Substitutions in a nanobody against a bacterial Mut7-C RNAse domain-containing protein

The target, from a bacterial Mut7-C RNAse domain-containing protein, had the sequence: MNTKQPPTFIADCHLGKLAKYLRIMGFDTLYFSSIDDNDLIALARAESRTILTRDRALHERKESPSFYLQPISNLAQLQALQNHFHLKKYQLTSRCLICNITLKKIEKAEIEDKLPPKVKYYFSEFETCPKCHRIYWHGDHYKRMMSIIHAI

The starting binder, a 122-residue nanobody (VHH), had the sequence: EVQLQASGGGLVQAGGSLRLSCAASGSNFGVESWAWYRQSPGKERELVAKSIRTITNYADSVKGRFTISNDAAKNTVDLQMNSLKPEDTAVYYCNAEVSSADNPFYVSKEVWGQGTQVTVSS

Co-folded model of the target and the binder:
């Protein structure tokens, strides 16, 4: 194998935006708005995931496979993760922001009838989630998130 | 909008079995975790069983008797209840954490089903 397996994550509660950034970069990242700490640690160990948390007590628990995030801003959080995990060395296909499943390319012609008129007129490259069938394109929201990712 | 529909309750004699089922419906959602809660008269709602991906947890009072399982293709969760006791009598509620794209700043939220009565006679 020519490449190391990419890291996988569980984002602690309140890190939902960070989870979305990581999914856009293609990293398998779970997120729960509510989960008991024992369940969180058990799940992370069972699936060999790193817990991303701003909770020092959770981080300091015995056998907690976690990475502590002091910064509040998404840019600074992503910079800390880049410094430790070297995220940019991986070239991954983006994941569905809802289902956390790797997106696949879809031809415009297959979904043209489902697109808003402006999107159909201005965009030609689309991806879809194979589970929930949500359609993604590189609109303004995507560009804003990518500007932060590019800055790290 | 995601809705949960629970079914399968009823009256059963002590030592008997019941299987509860809960289905999630709606558009543009994924289920992150499932749980069953119960509430006996005069008591607070308590967790019975939880299923989160590869892990399951049970209340001590039901371990070895109850089994939670889910079907990701059908978006359903079941609770198999064996060796039922009168103290298992309660209204049972299914619960799910679901993901939605309706709010770009919101990744998941909790949804509750309507209760289903389980009555265990001695």
């Amino acid at each position: 194998m020519n490449t190391k397996q990419p890291p996988t994550f569980i984002a602690d509660c309140h890190l939902g935006k960070l989870a979305k950034y990581l999914r856009i970069m293609g990293f398998d990242t779970l997120y729960f708005s509510s989960i008991d700490d024992n369940d969180l640690i058990a799940l992370a160990r069972a699936e060999s995931r790193t817990i991303l948390t701003r909770d020092r007590a959770l981080h300091e628990r015995k056998e907690s496979p976690s990475f502590y995030l002091q910064p509040i801003s998404n840019l600074a959080q992503l910079q800390a993760l880049q410094n430790h995990f070297h995220l940019k060395k991986y070239q991954l296909t983006s994941r569905c922001l809802i289902c956390n499943i790797t997106l696949k390319k879809i031809e415009k012609a297959e979904i043209e009838d489902k697109l808003p008129p402006k999107v159909k007129y201005y965009f030609s490259e689309f991806e879809t989630c194979p589970k929930c069938h949500r359609i993604y394109w590189h609109g303004d929201h995507y560009k804003r998130m990518m500007s932060i990712i590019h800055a790290i | 909008e995601v809705q949960l529909q629970a079914s399968g309750g009823g009256l059963v004699q002590a030592g008997g079995s019941l299987r509860l089922s809960c289905a999630a419906s709606g558009s543009n959602f994924g289920v992150e975790s499932w749980a069953w809660y119960r509430q006996s008269p005069g008591k607070e709602r308590e967790l019975v069983a939880k299923s989160i991906r590869t892990i399951t947890n049970y209340a001590d009072s039901v371990k070895g008797r109850f089994t939670i399982s889910n079907d990701a293709a059908k978006n359903t969760v079941d609770l198999q209840m064996n060796s039922l006791k009168p103290e298992d009598t309660a209204v049972y509620y299914c619960n799910a954490e679901v993901s939605s794209a309706d709010n770009p700043f919101y990744v998941s939220k909790e949804v509750w089903g309507q209760g289903t009565q389980v009555t265990v006679s001695s």

The site included a helical stretch of the target carrying D39, A42, L43 and E47, a loop from L30 to I35, helical residues around K20, and a patch formed by I98, C99, C132 and R134. The binder's CDR2 lay mainly against the D39 to E47 stretch, while CDR1 touched target F32 and CDR3 reached target K17, K20 and S33. Numbering is sequential along each chain and follows no antibody scheme. All structures and binding changes were computational predictions, not experimental observations.

The first trial introduced T54R, with which the binder was predicted to bind less avidly than the starting design. Binder T54 had packed against target E47 and hydrogen-bonded to it. Arginine could in principle pair with that glutamate, but the variant could not be placed reliably, so the long side chain may have fitted poorly. The starting design remained the current lead.

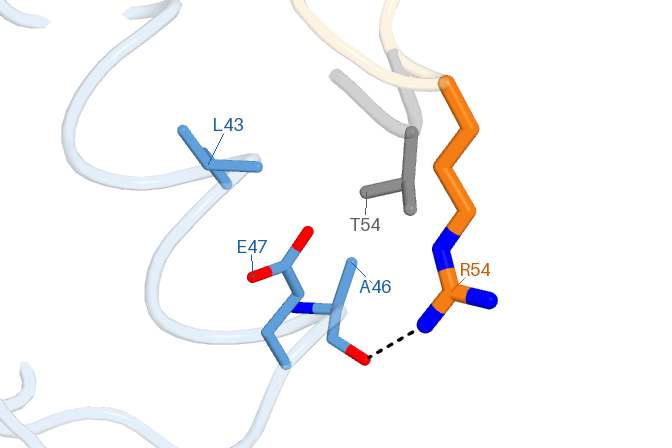
T54R is shown near target L43, A46 and E47, with the old side chain gray, the new one orange and target residues blue. In every panel, a dashed line is a polar contact in that particular model; the discussion ignores those that don't recur across predictions.

Carrying R53H and I55F, the binder formed a weaker modelled interaction than the current lead. Binder R53 had formed a salt bridge with target E47 and lain against L30 and L43, while binder I55 had rested on target D39, A42 and L43. No dependable structure emerged, and the effects of shortening one residue and enlarging the other could not be separated.

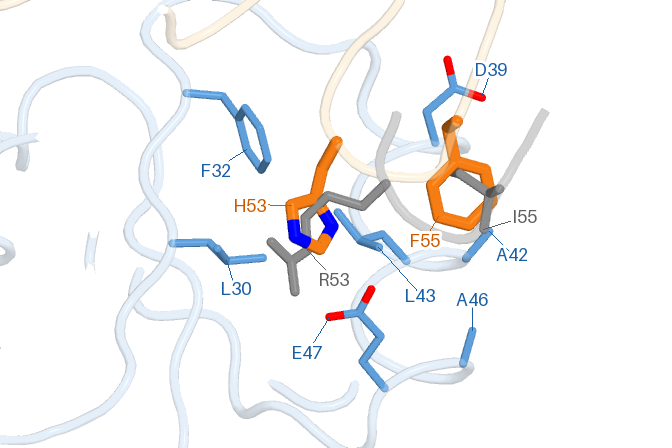
R53H and I55F are shown with target L30, D39, A42, L43 and E47.

The variant with I52Y and S108E was predicted to underperform the current lead. Binder I52 had packed against target F32 and D39, and binder S108 had hydrogen-bonded to target S33. Either larger replacement might have crowded the interface, but the variant's binding geometry was too uncertain to tell.

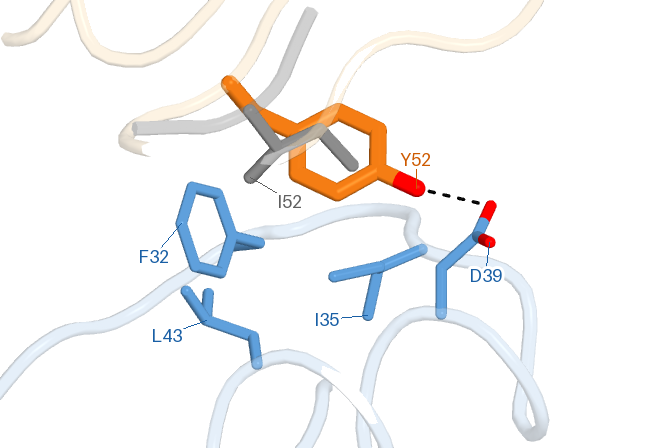
I52Y is shown with target F32, I35, D39 and L43.

For E32Q with A101L, the computed verdict was strongly favorable. Binder residue 32 lay against target F32 both before and after. Binder A101 had only grazed target I98 and R134, whereas leucine packed against I98, C99 and C132 and made a backbone hydrogen bond to R134. Covering this hydrophobic patch plausibly helped, although neither substitution was tested alone. Both were carried forward in the new lead.

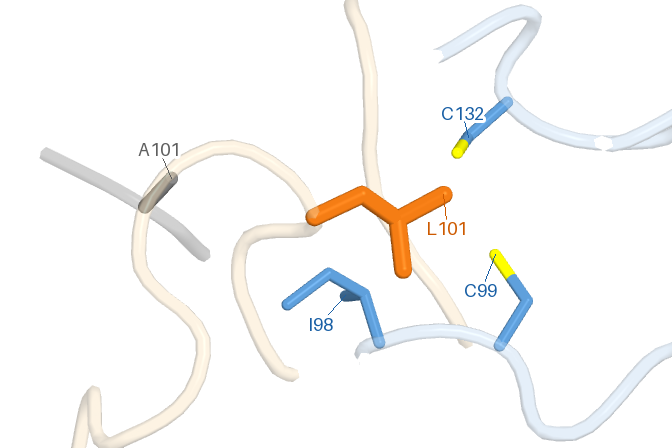
A101L is shown with target I98, C99 and C132, the old binder overlaid on the new pose.

I55V destabilized the modelled complex relative to the current lead and was dropped. Valine, one carbon smaller, kept the contacts with target A42 and L43 but no longer reached D39. Binder F105 gained a contact with target Y31, which apparently did not compensate.

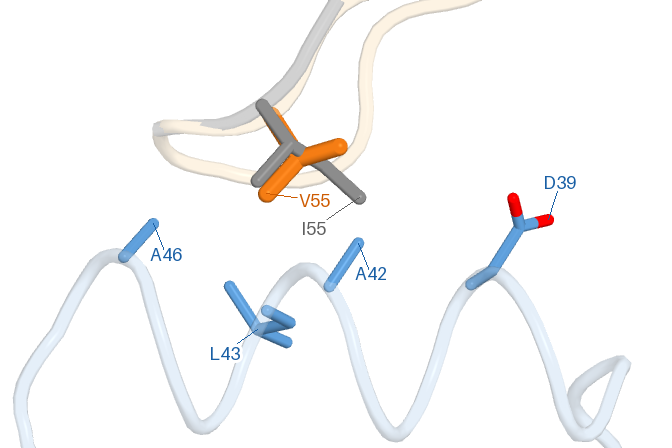
I55V is shown with target D39, A42, L43 and A46.

With S108G, the binder was expected to hold the target less tightly than the current lead did. Binder S108 by now only brushed target S33, as did the glycine, so the contacts did not explain the loss. Added flexibility in CDR3 was one possible cause.

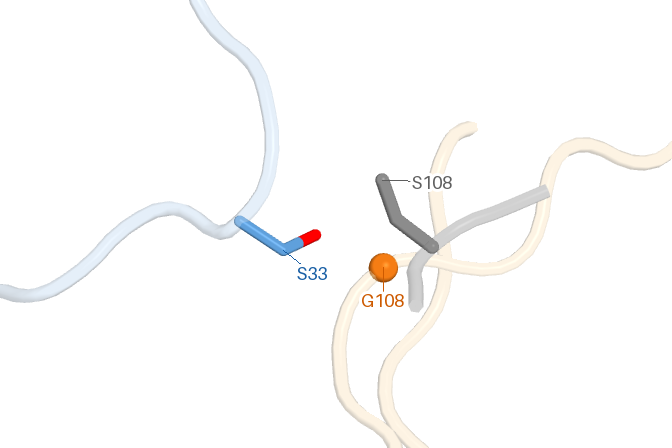
S108G is shown beside target S33.

With T54V and F105L together, the predicted interaction roughly matched that of the current lead, which was retained. Valine preserved the packing against target E47 without threonine's hydrogen bond, suggesting that shape mattered more than the hydroxyl. Binder F105 had rested against target K20, whereas leucine made no lasting contact.

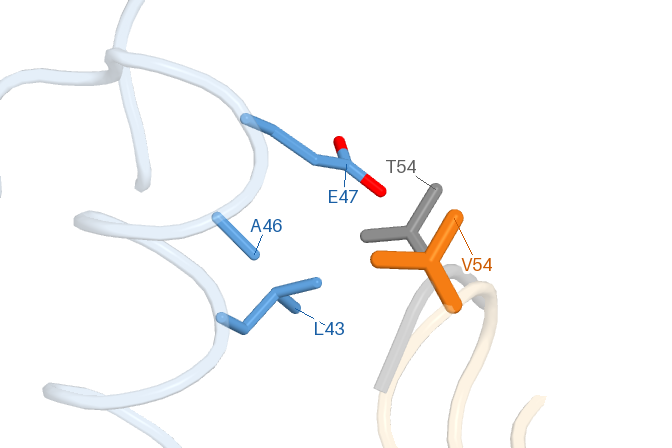
T54V is shown with target L43, A46 and E47.

The binder carrying N57K was predicted to outperform the current lead and replaced it. The hydrogen bond from binder N57 to target D39 became a salt bridge. Binder K50 already paired with that aspartate, so the gain probably came from bringing another positive charge to an acidic part of the site.

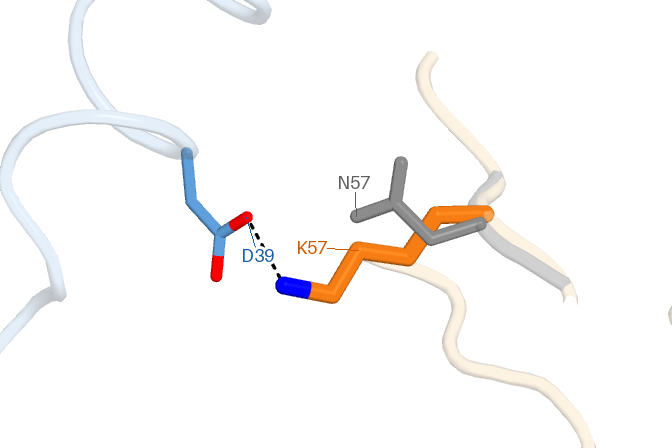
N57K is shown beside target D39.

For L101Y, the computed verdict was about neutral, and leucine stayed. In the current lead, binder L101 packed against target C99 and C132 and made a backbone hydrogen bond to R134. Tyrosine kept these, added packing against target I98 and K131, and hydrogen-bonded to K131. The extra contacts brought no evident advantage.

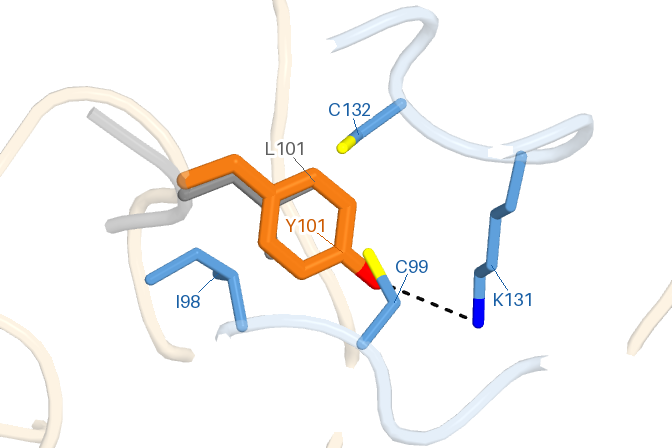
L101Y is shown with target I98, C99, K131 and C132.

L101V with S108D left the predicted stability essentially unchanged and was not adopted. Valine gave up leucine's contacts and only skimmed target K20, L97 and I98, while aspartate hydrogen-bonded to target S33 as serine did in the current lead. Binder K50 and I55 lost their contacts with target D39. New hydrogen bonds from binder N75 and the A72 backbone to target K131, and packing of binder Y106 against target G16, may have offset these losses.

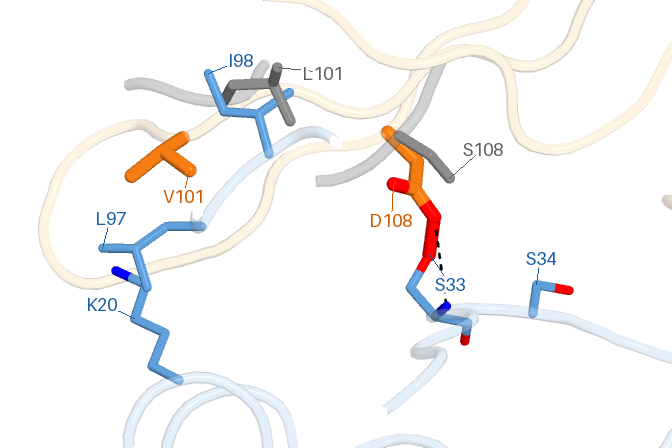
L101V and S108D are shown with target K20, S33, S34, L97 and I98, the old binder overlaid on the new pose.

With R53E, the binder was predicted to bind far less avidly than the current lead. The arginine had paired with target E47 and packed against L30 and L43, despite lying near the positive target R49. The variant had no reliable pose, but reversing the charge probably exchanged a salt bridge for repulsion from target E47 and reduced the packing.

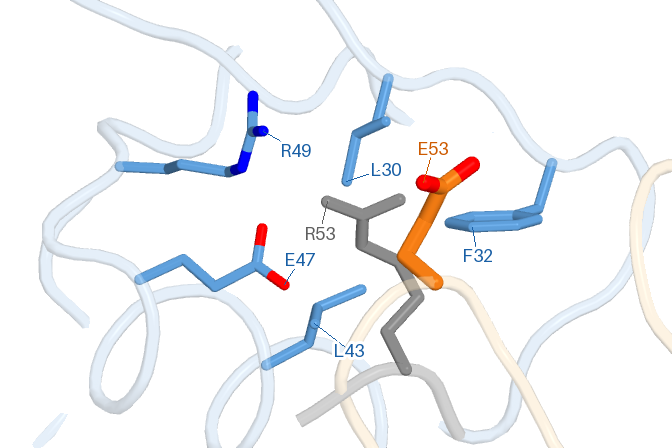
R53E is shown with target L30, F32, L43, E47 and R49.

Carrying R53Y and S108F, the binder formed a much weaker computed interaction than the current lead. Tyrosine could not reproduce the salt bridge to target E47, and phenylalanine lacked serine's hydroxyl for bonding to target S33. The complex could not be modelled with confidence, and neither substitution was isolated, but the result fitted a preference for arginine at binder position 53.

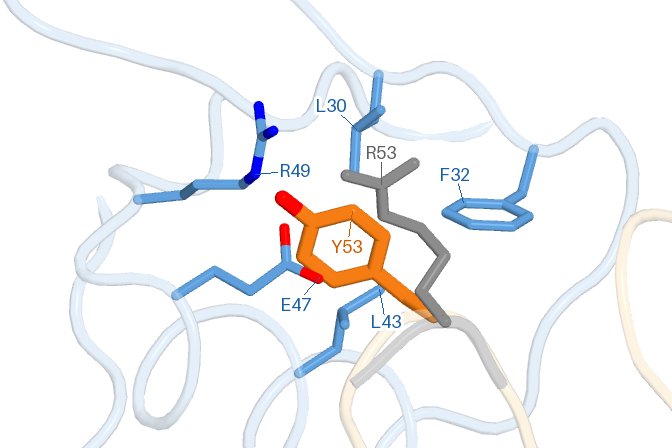
R53Y is shown with target L30, F32, L43, E47 and R49, the variant overlaid on the earlier design's pose.

The variant with N28F and E97K far outperformed the current lead in predicted binding and succeeded it. Binder residue 28 made no steady contact in either form. Binder E97 had scarcely reached target S34, whereas lysine hydrogen-bonded to both its backbone and side chain. The pose also shifted: binder F29 settled against target I98, C99 and C132, while the backbone hydrogen bonds from binder L101 to target R134 and binder P104 to target K20 disappeared. The new bonds and aromatic packing may both have contributed, and neither substitution could be credited alone.

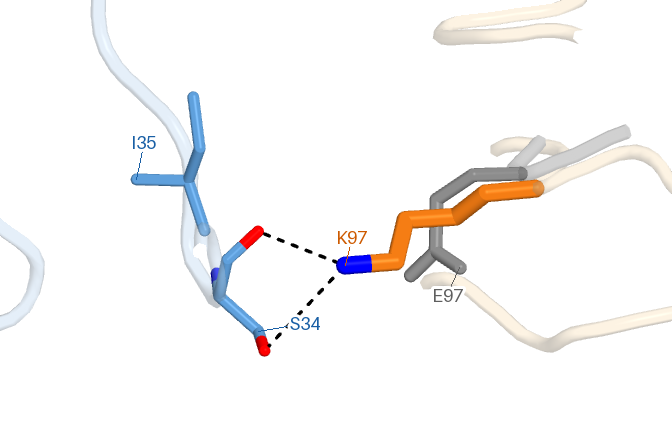
E97K is shown with target S34 and I35.

For T54N with F105V, the computed verdict against the current lead was strongly unfavorable. Asparagine lost both the hydrogen bond and the packing with target E47. Binder F105 had by now spread across target G16, K20, Y31 and I98, of which valine kept only Y31. Binder K97 also lost its bond to the target S34 backbone. The ring may have mattered more in this pose than when leucine was tolerated, although T54N could also have caused the decline.

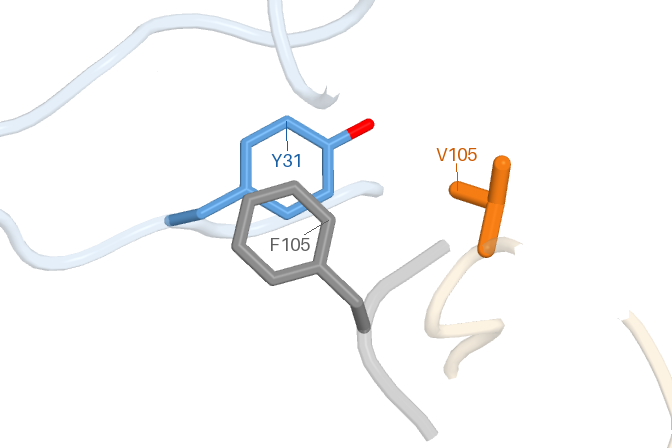
F105V is shown beside target Y31, the old binder overlaid on the new pose.

G30D with T54V left the modelled complex about as stable as that of the current lead, and neither was kept. Aspartate formed a salt bridge with target K131, where glycine had made no stable contact. Valine again packed against target E47 without a hydrogen bond, and binder Y106 lost contact with target Y31. The gain and losses may have cancelled.

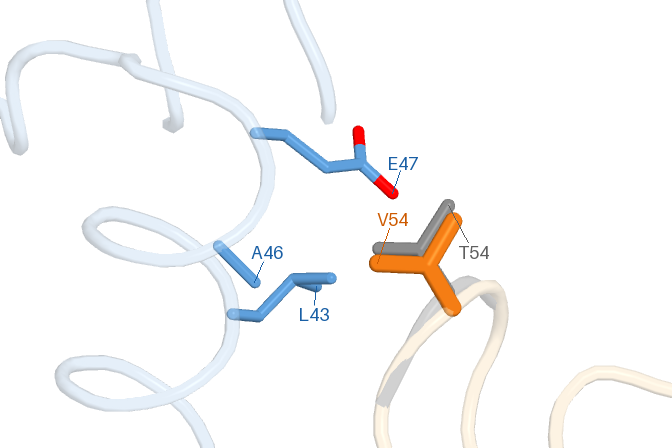
T54V is shown near target L43, A46 and E47.

The best design carried N28F, E32Q, N57K, E97K and A101L, had a confidently modelled interface, and was predicted to bind far better than the starting design. Its sequence was: EVQLQASGGGLVQAGGSLRLSCAASGSFFGVQSWAWYRQSPGKERELVAKSIRTITKYADSVKGRFTISNDAAKNTVDLQMNSLKPEDTAVYYCNAKVSSLDNPFYVSKEVWGQGTQVTVSS

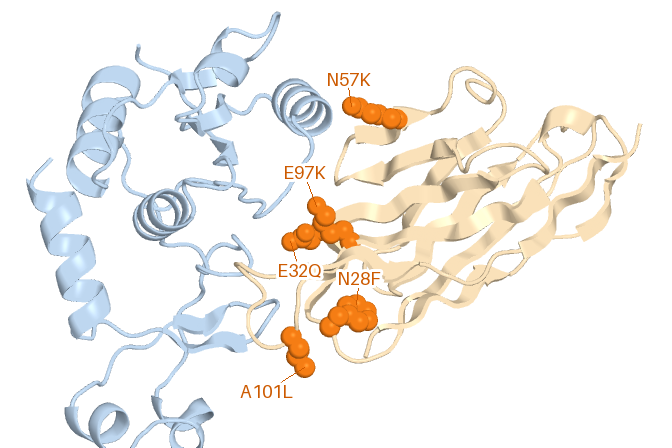
The final complex is shown with the target pale blue, the binder pale orange and the substituted side chains as orange spheres.

Overall, the predictions favored a CDR2 that met the target's acidic helix with positive charge, placing binder K50 and K57 at target D39 and binder R53 at target E47. They favored isoleucine at binder positions 52 and 55 for packing around target F32, A42 and L43, and a small branched residue, threonine or valine, at binder position 54. Elsewhere, the preferred design set binder K97 against target S34 and used aromatic rings for packing: binder F29 on target I98, C99 and C132, and binder F105 and Y106 around target Y31. Binder position 101 tolerated leucine, tyrosine or valine before the pose shifted. The predictions argued against an acidic residue at binder position 53, arginine at 54, valine at 55 and glycine at 108. On the less direct evidence of paired substitutions, they also disfavored aromatic replacements in CDR2, asparagine at 54, valine at 105 and large side chains at 108.